The target is a bacterial cupin domain-containing protein.

Target sequence: MLAARSGPKRRSSSRPTDQAKHYRWDDLPREDLNPLLSRRLVTGGDMMIAHVYLKQGCIVPKHAHHNEQLTYVLEGCLRFRLGDDGEQVVDVNGGEVLCIPRDLPHEAEALADTLDVDVFNPPREDWLDGSDAYLRRPA

Starting minibinder: QRLSSAQREELKTALRGYLYRLRNMRQEVHIQAAEQREGPDESGLSPAERRRFEQELERMAAAIEALEEQARALLRRLSQ

The predicted pose of the binder on its target:
């Protein structure tokens, strides 16, 4: 007799697979969002980590998201304006980290060519399904 | 203050939209400037003409940035 199949088990929120996965950034697809902005993404069950490549003068327009964000600038400099009206201004230089709480409005400008590492919890679903219109050139 | 709370919020909403459009415009100007520095030369302009065009784009970006700052200052005043 075939054993009765247990019903689908609920996974605890977005759990990764049971196997470790190893990535090299250079092997991942690089998505060009505009001539000044591109990224590579690695997404696990509960977290996303990204390389974000910004040429000097790149502007990330003001937005907010539920994801908590750690921004670790490896090279260059990002100027962040934080809050509904950009009232807090922080320049994040190479080797420095900014923690952006959930739902805090923020915008950024690259003051130099910048390699930025962003970590999100949970993963940015708008980055995965392409609904991140604020980063793309309008039609 | 001569503005009602509702009028104040309407003006703040308009300024936020204006600021967002200004930043998109400045981004597009920055993209065009980058194309002049690093892109293929499809313009037919001399090197001196290309440098002057890039300088005009830089001046335009600076002018837009000044308008952004004016909009931010108004938002701050309306927010007390």

All structures and effects on binding described here came from a prediction model, not from laboratory measurement.

## Design 1: R26Q

R26Q made the starting design, the first baseline, a much poorer predicted binder. Binder R26 had rested against target I59 and formed a salt bridge with target E109. Glutamine is shorter and uncharged, so losing that charge pair may explain why the variant could not be placed reliably.

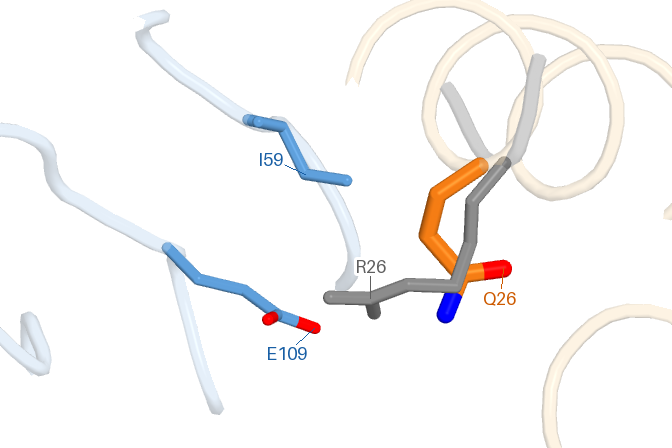
R26Q overlaid on the baseline pose near target I59 and E109, with the old side chain gray, the new one orange and target residues blue. Here and below, any dashes link polar atoms that lie close in one sampled model; the description keeps to bonds found in a majority of the models.

## Design 2: R23Y, N24L, Q27Y

Together, R23Y, N24L and Q27Y gave a much poorer predicted binder. Binder R23 had paired with target E107, N24 had grazed target P61, and Q27 had hydrogen-bonded to the backbone of target I59. Two bulky rings may have crowded this patch, but the binding position was too uncertain to tell.

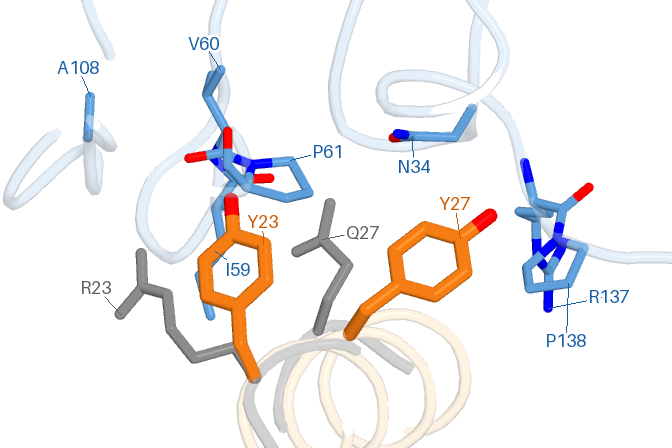
R23Y and Q27Y overlaid near target I59, V60 and P61.

## Design 3: R26L, I31R

The design with R26L and I31R was a far poorer predicted binder. Leucine could not keep the salt bridge to target E109. Binder I31 had nestled among target N34, P35, L36 and R137, where an arginine would bring like charges together. Either mutation could have unsettled the complex.

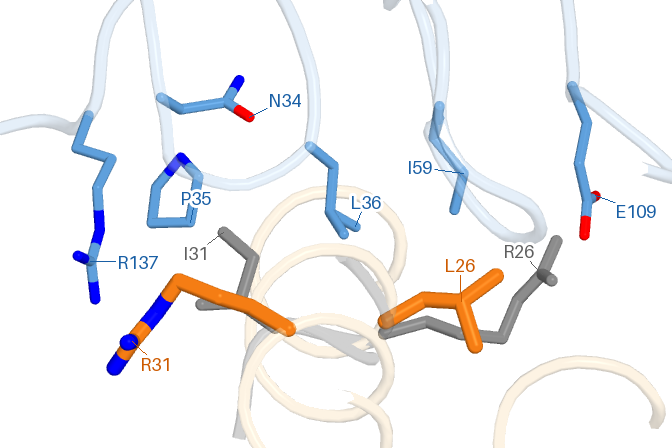
R26L and I31R overlaid near target P35, L36, E109 and R137.

## Design 4: R26V, H30S, R72K

Combining R26V, H30S and R72K produced a much poorer predicted binder, with no dependable placement. Binder H30 had hydrogen-bonded to the backbone of target G57, and R72 had lain along target R81 while pairing with E107. Both were shortened, though removing R26 again may have been enough.

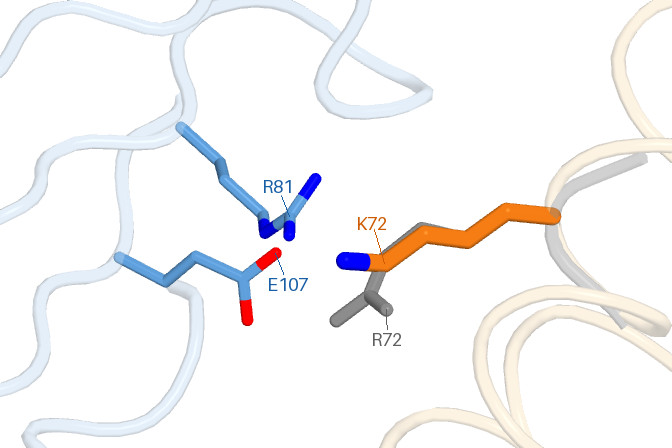
R72K overlaid near target R81 and E107.

## Design 5: Q27I

With Q27I alone, the design was a far poorer predicted binder. Binder Q27 had both touched target I59 and hydrogen-bonded to its backbone. An isoleucine side chain cannot make that bond, and the loss of a clear binding position suggested that hydrophobic contact was no substitute.

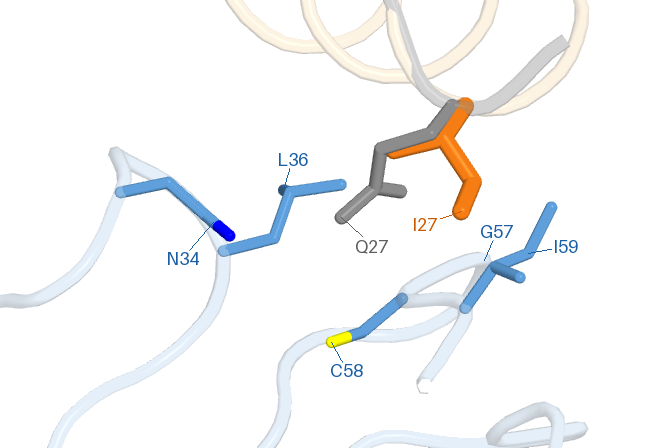
Q27I overlaid near target G57, C58 and I59.

## Design 6: R26Y

R26Y yielded a much poorer predicted binder, whose position was unresolved. Tyrosine could in principle cover target I59, but it offers no positive charge to target E109. Every replacement of R26 had lacked that charge, which pointed to the salt bridge as important.

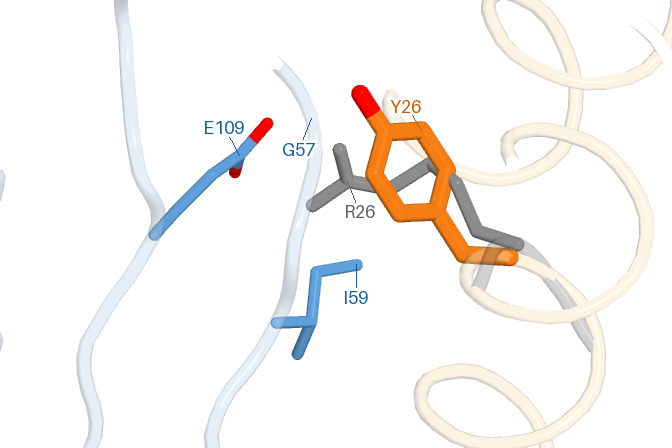
R26Y overlaid near target G57, I59 and E109.

## Design 7: Q27E, R72K

Pairing Q27E with R72K left a far poorer predicted binder that could not be docked convincingly. Glutamate resembles glutamine in shape but cannot donate a hydrogen bond, which the backbone of target I59 may require. Lysine's different reach toward target E107 could also have contributed.

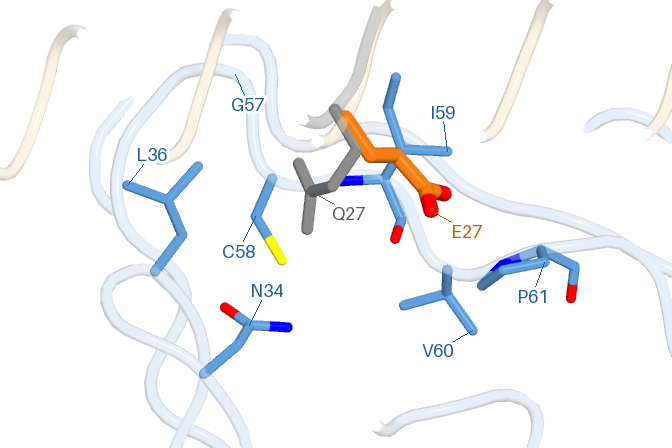
Q27E overlaid near target C58, I59 and V60.

## Design 8: Q27K, E28G, E69K

Q27K, E28G and E69K made for a much poorer predicted binder, again without a settled position. The mutations removed the amide beside target I59, deleted the salt bridge from binder E28 to target R137, and put a positive charge near target R81. Their effects could not be separated.

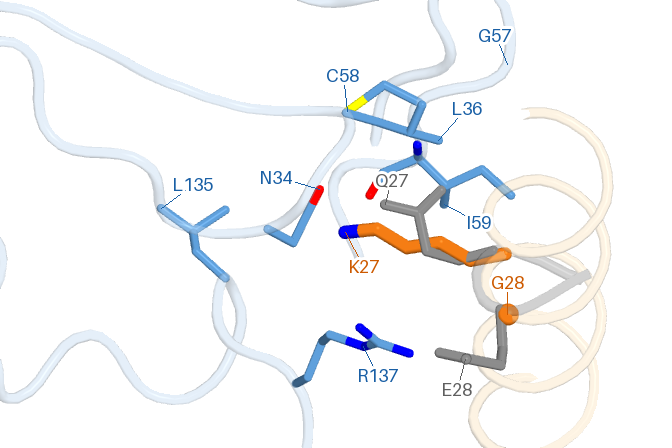
Q27K and E28G overlaid near target I59 and R137.

## Design 9: I31L, E35R

The I31L and E35R variant was a far poorer predicted binder. Binder I31 had fitted against the target's N34–L36 stretch and R137, while E35 had only brushed target P35. Leucine's different branching or the charge reversal may explain why no reliable complex emerged.

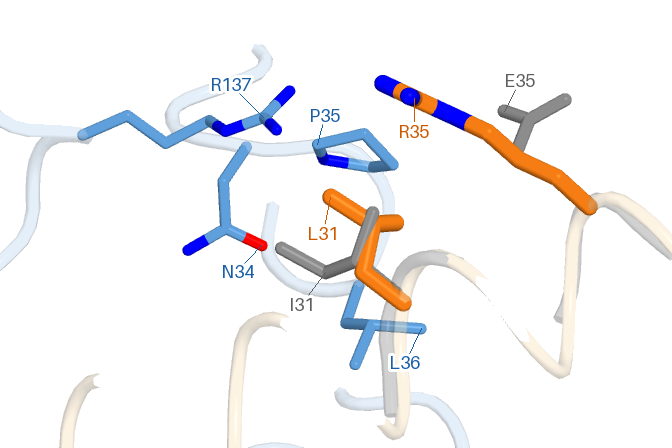
I31L and E35R overlaid near target N34, P35, L36 and R137.

## Design 10: E35G, E38D, L75V

A much poorer predicted binder came from E35G, E38D and L75V. Binder E38 had formed a salt bridge with target K55, while E35 and L75 had only skimmed target P35 and D85. These modest contacts did not readily explain the uncertain placement, though glycine and valine can both weaken helices.

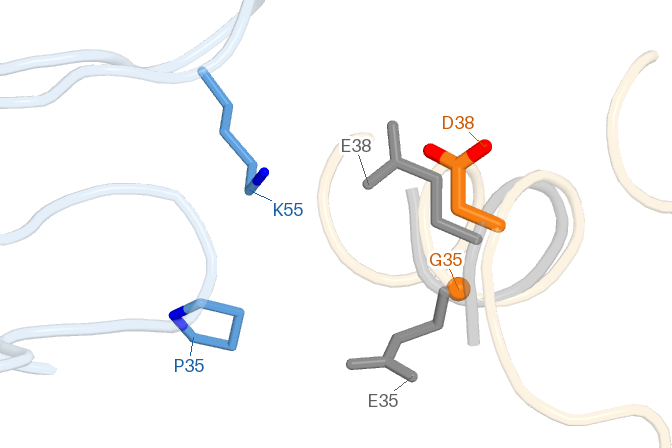
E35G and E38D overlaid near target P35 and K55.

## Design 11: E28W

On its own, E28W gave a poorer predicted binder. Binder E28 had formed a salt bridge with target R137. The bulky, neutral tryptophan could not preserve it and may have fitted badly, though the variant's position was in doubt.

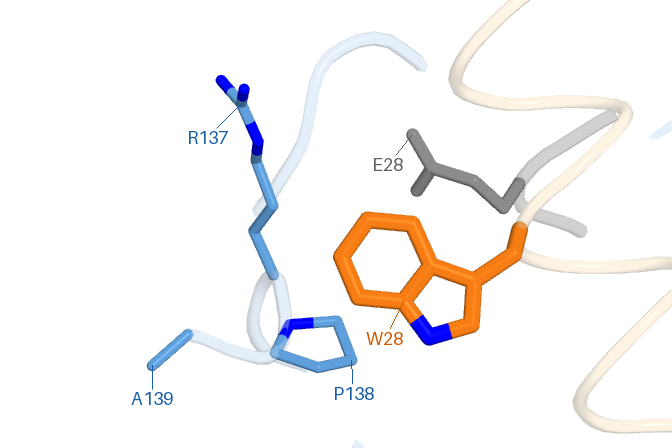
E28W near target R137, P138 and A139.

## Design 12: R23Q

R23Q gave a better predicted binder and became the baseline. Binder R23 had formed a salt bridge with target E107 but also sat close to the positive target R81. Glutamine hydrogen-bonded to E107 instead, probably keeping a useful polar link while relieving the repulsion.

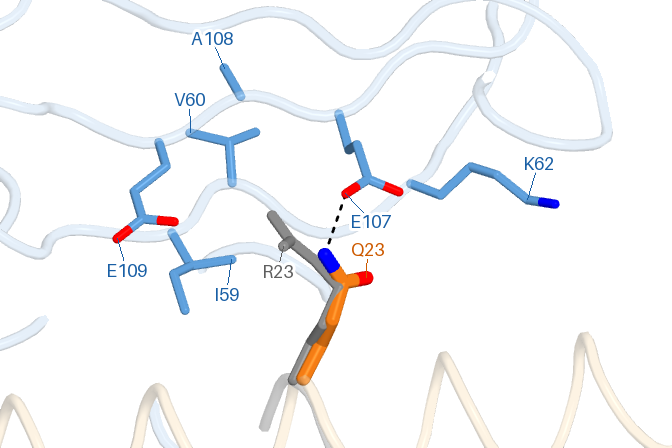
R23Q near target I59, K62 and E107.

## Design 13: E28Q, E38I

With E28Q and E38I, the design was about as good a predicted binder as the baseline, which was kept. The salt bridges to target R137 and K55 gave way to glancing contacts. Meanwhile, binder Y20 reached target K62, and Q23 settled against target I59 and P61, perhaps offsetting the losses.

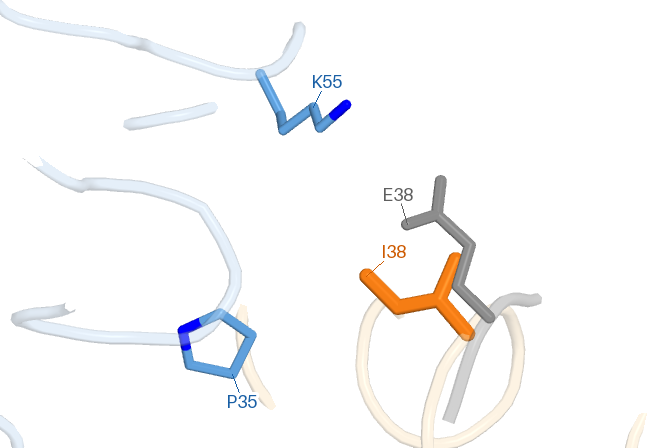
E38I near target P35 and K55.

## Design 14: H30N, E38I

H30N with E38I produced a better predicted binder, and both were carried forward. Binder N30 kept the hydrogen bond to the backbone of target G57, and I38 lay against target K55 in place of the salt bridge. The extra Y20 and Q23 contacts of design 13 reappeared. That design also had E38I, so the difference plausibly came from adding N30, keeping E28, or both.

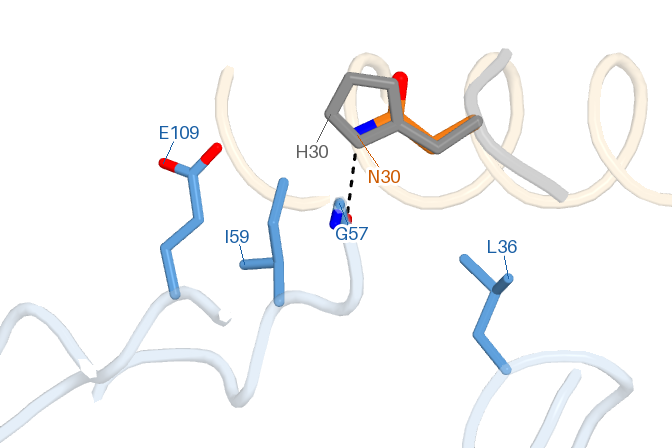
H30N near target L36, G57 and I59.

## Design 15: E35V

E35V turned the baseline into a much poorer predicted binder. By this stage, binder E35 rested on target P35 and formed a salt bridge with target R137. Valine lost the bridge and only grazed P35, suggesting that this site favored a longer, acidic side chain.

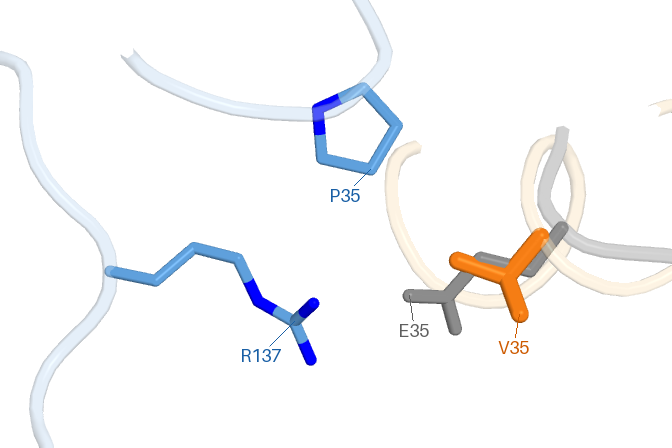
E35V near target P35 and R137.

## Design 16: A34Y, R51A, L75F

The combination of A34Y, R51A and L75F was a better predicted binder and became the baseline. Binder Y34 extended alanine's contact with target L36 to K55, and F75 covered target D84 as well as D85. Position 51 made no stable target contact before or after.

Binder R16 switched its salt bridge from target D85 to D84, and Y20 traded target K62 for Y134. Binder N30 drew closer to target G57, while Q23 lost some contact with target E107. The two rings probably helped by covering more surface, but neither was tested alone.

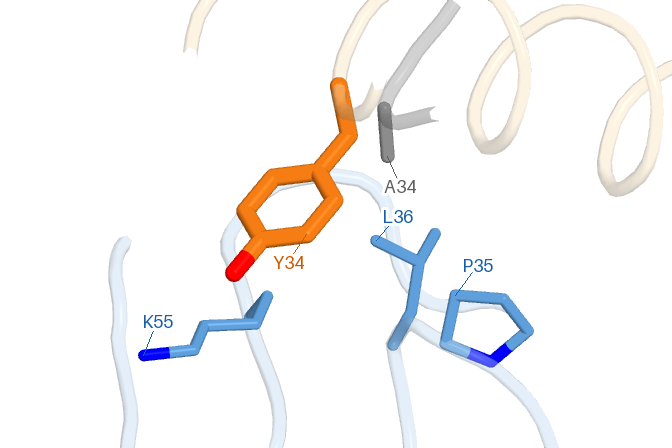
A34Y near target P35, L36 and K55.

## Design 17: Y20I, I64L, F75L

Y20I, I64L and F75L resulted in a poorer predicted binder. Binder I20 lost tyrosine's contacts with target P61 and Y134, L75 merely brushed target D85, and position 64 stayed off the interface. Binder R16 returned to target D85, and Q23 lost its contacts with target P61 and the K62 backbone. Removing the two rings was the likeliest cause.

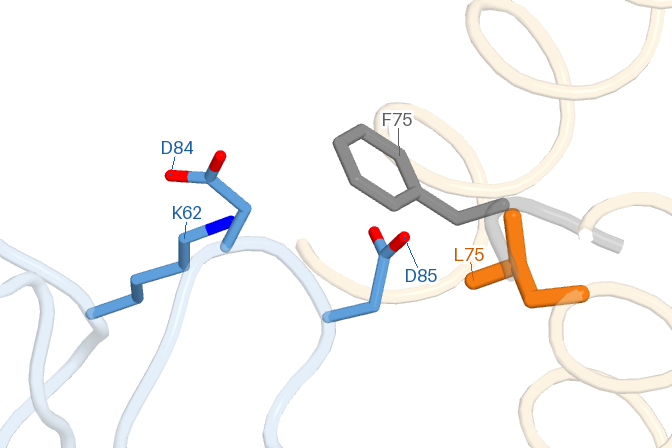
F75L near target K62, D84 and D85.

## Design 18: E28R, N30P

Introducing E28R and N30P gave a far poorer predicted binder with no trustworthy placement. Arginine set a positive charge opposite target R137, where glutamate had paired with it. Proline removed the side chain that hydrogen-bonded to target G57 and may have kinked the binder's first helix.

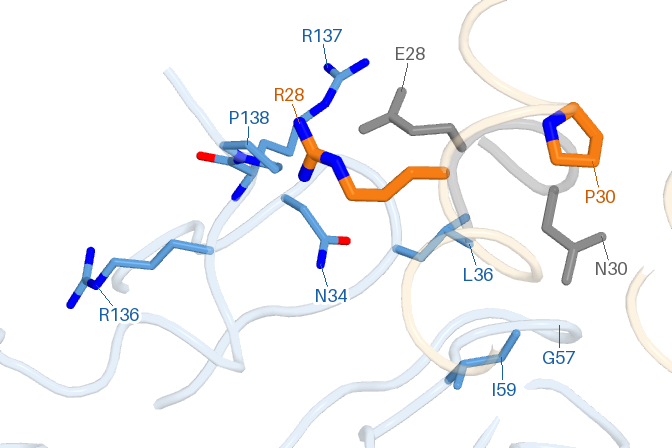
N30P and E28R overlaid near target G57, I59 and R137.

## Final design

Design 16 was the best overall and a far better predicted binder than the start, with a confidently modelled interface. It carried R23Q, H30N, A34Y, E38I, R51A and L75F.

Final sequence: QRLSSAQREELKTALRGYLYRLQNMRQEVNIQAYEQRIGPDESGLSPAERARFEQELERMAAAIEALEEQARALFRRLSQ

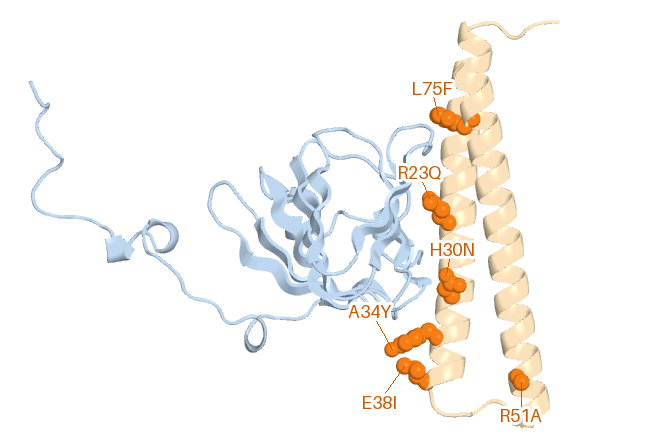
The final complex, with the target pale blue, the binder pale orange and side chains that differ from the start as orange spheres.

## What the predictions favor

The predictions favored a polar core on the binder's first helix: R26 paired with target E109, Q27 bonded to the backbone of target I59, and neutral Q23 beside target E107. Histidine or asparagine at binder position 30 bonded to target G57, and I31 fitted against the target's N34–L36 stretch. Acidic residues at binder positions 28 and 35 suited target R137, although Q28 was tolerated alongside E38I and E35 made no clear contact in the final model.

Around this core, aromatic residues at binder positions 20, 34 and 75 appeared useful, though they were only changed in combinations. Binder R16 and R72 paired with target D84 and E107, and E69 with target R81.

The predictions argued against replacing binder R26 or Q27, or putting tryptophan at 28 or valine at 35. Less directly, they disfavored positive charge facing target R81 or R137, and glycine or proline within the binding helix.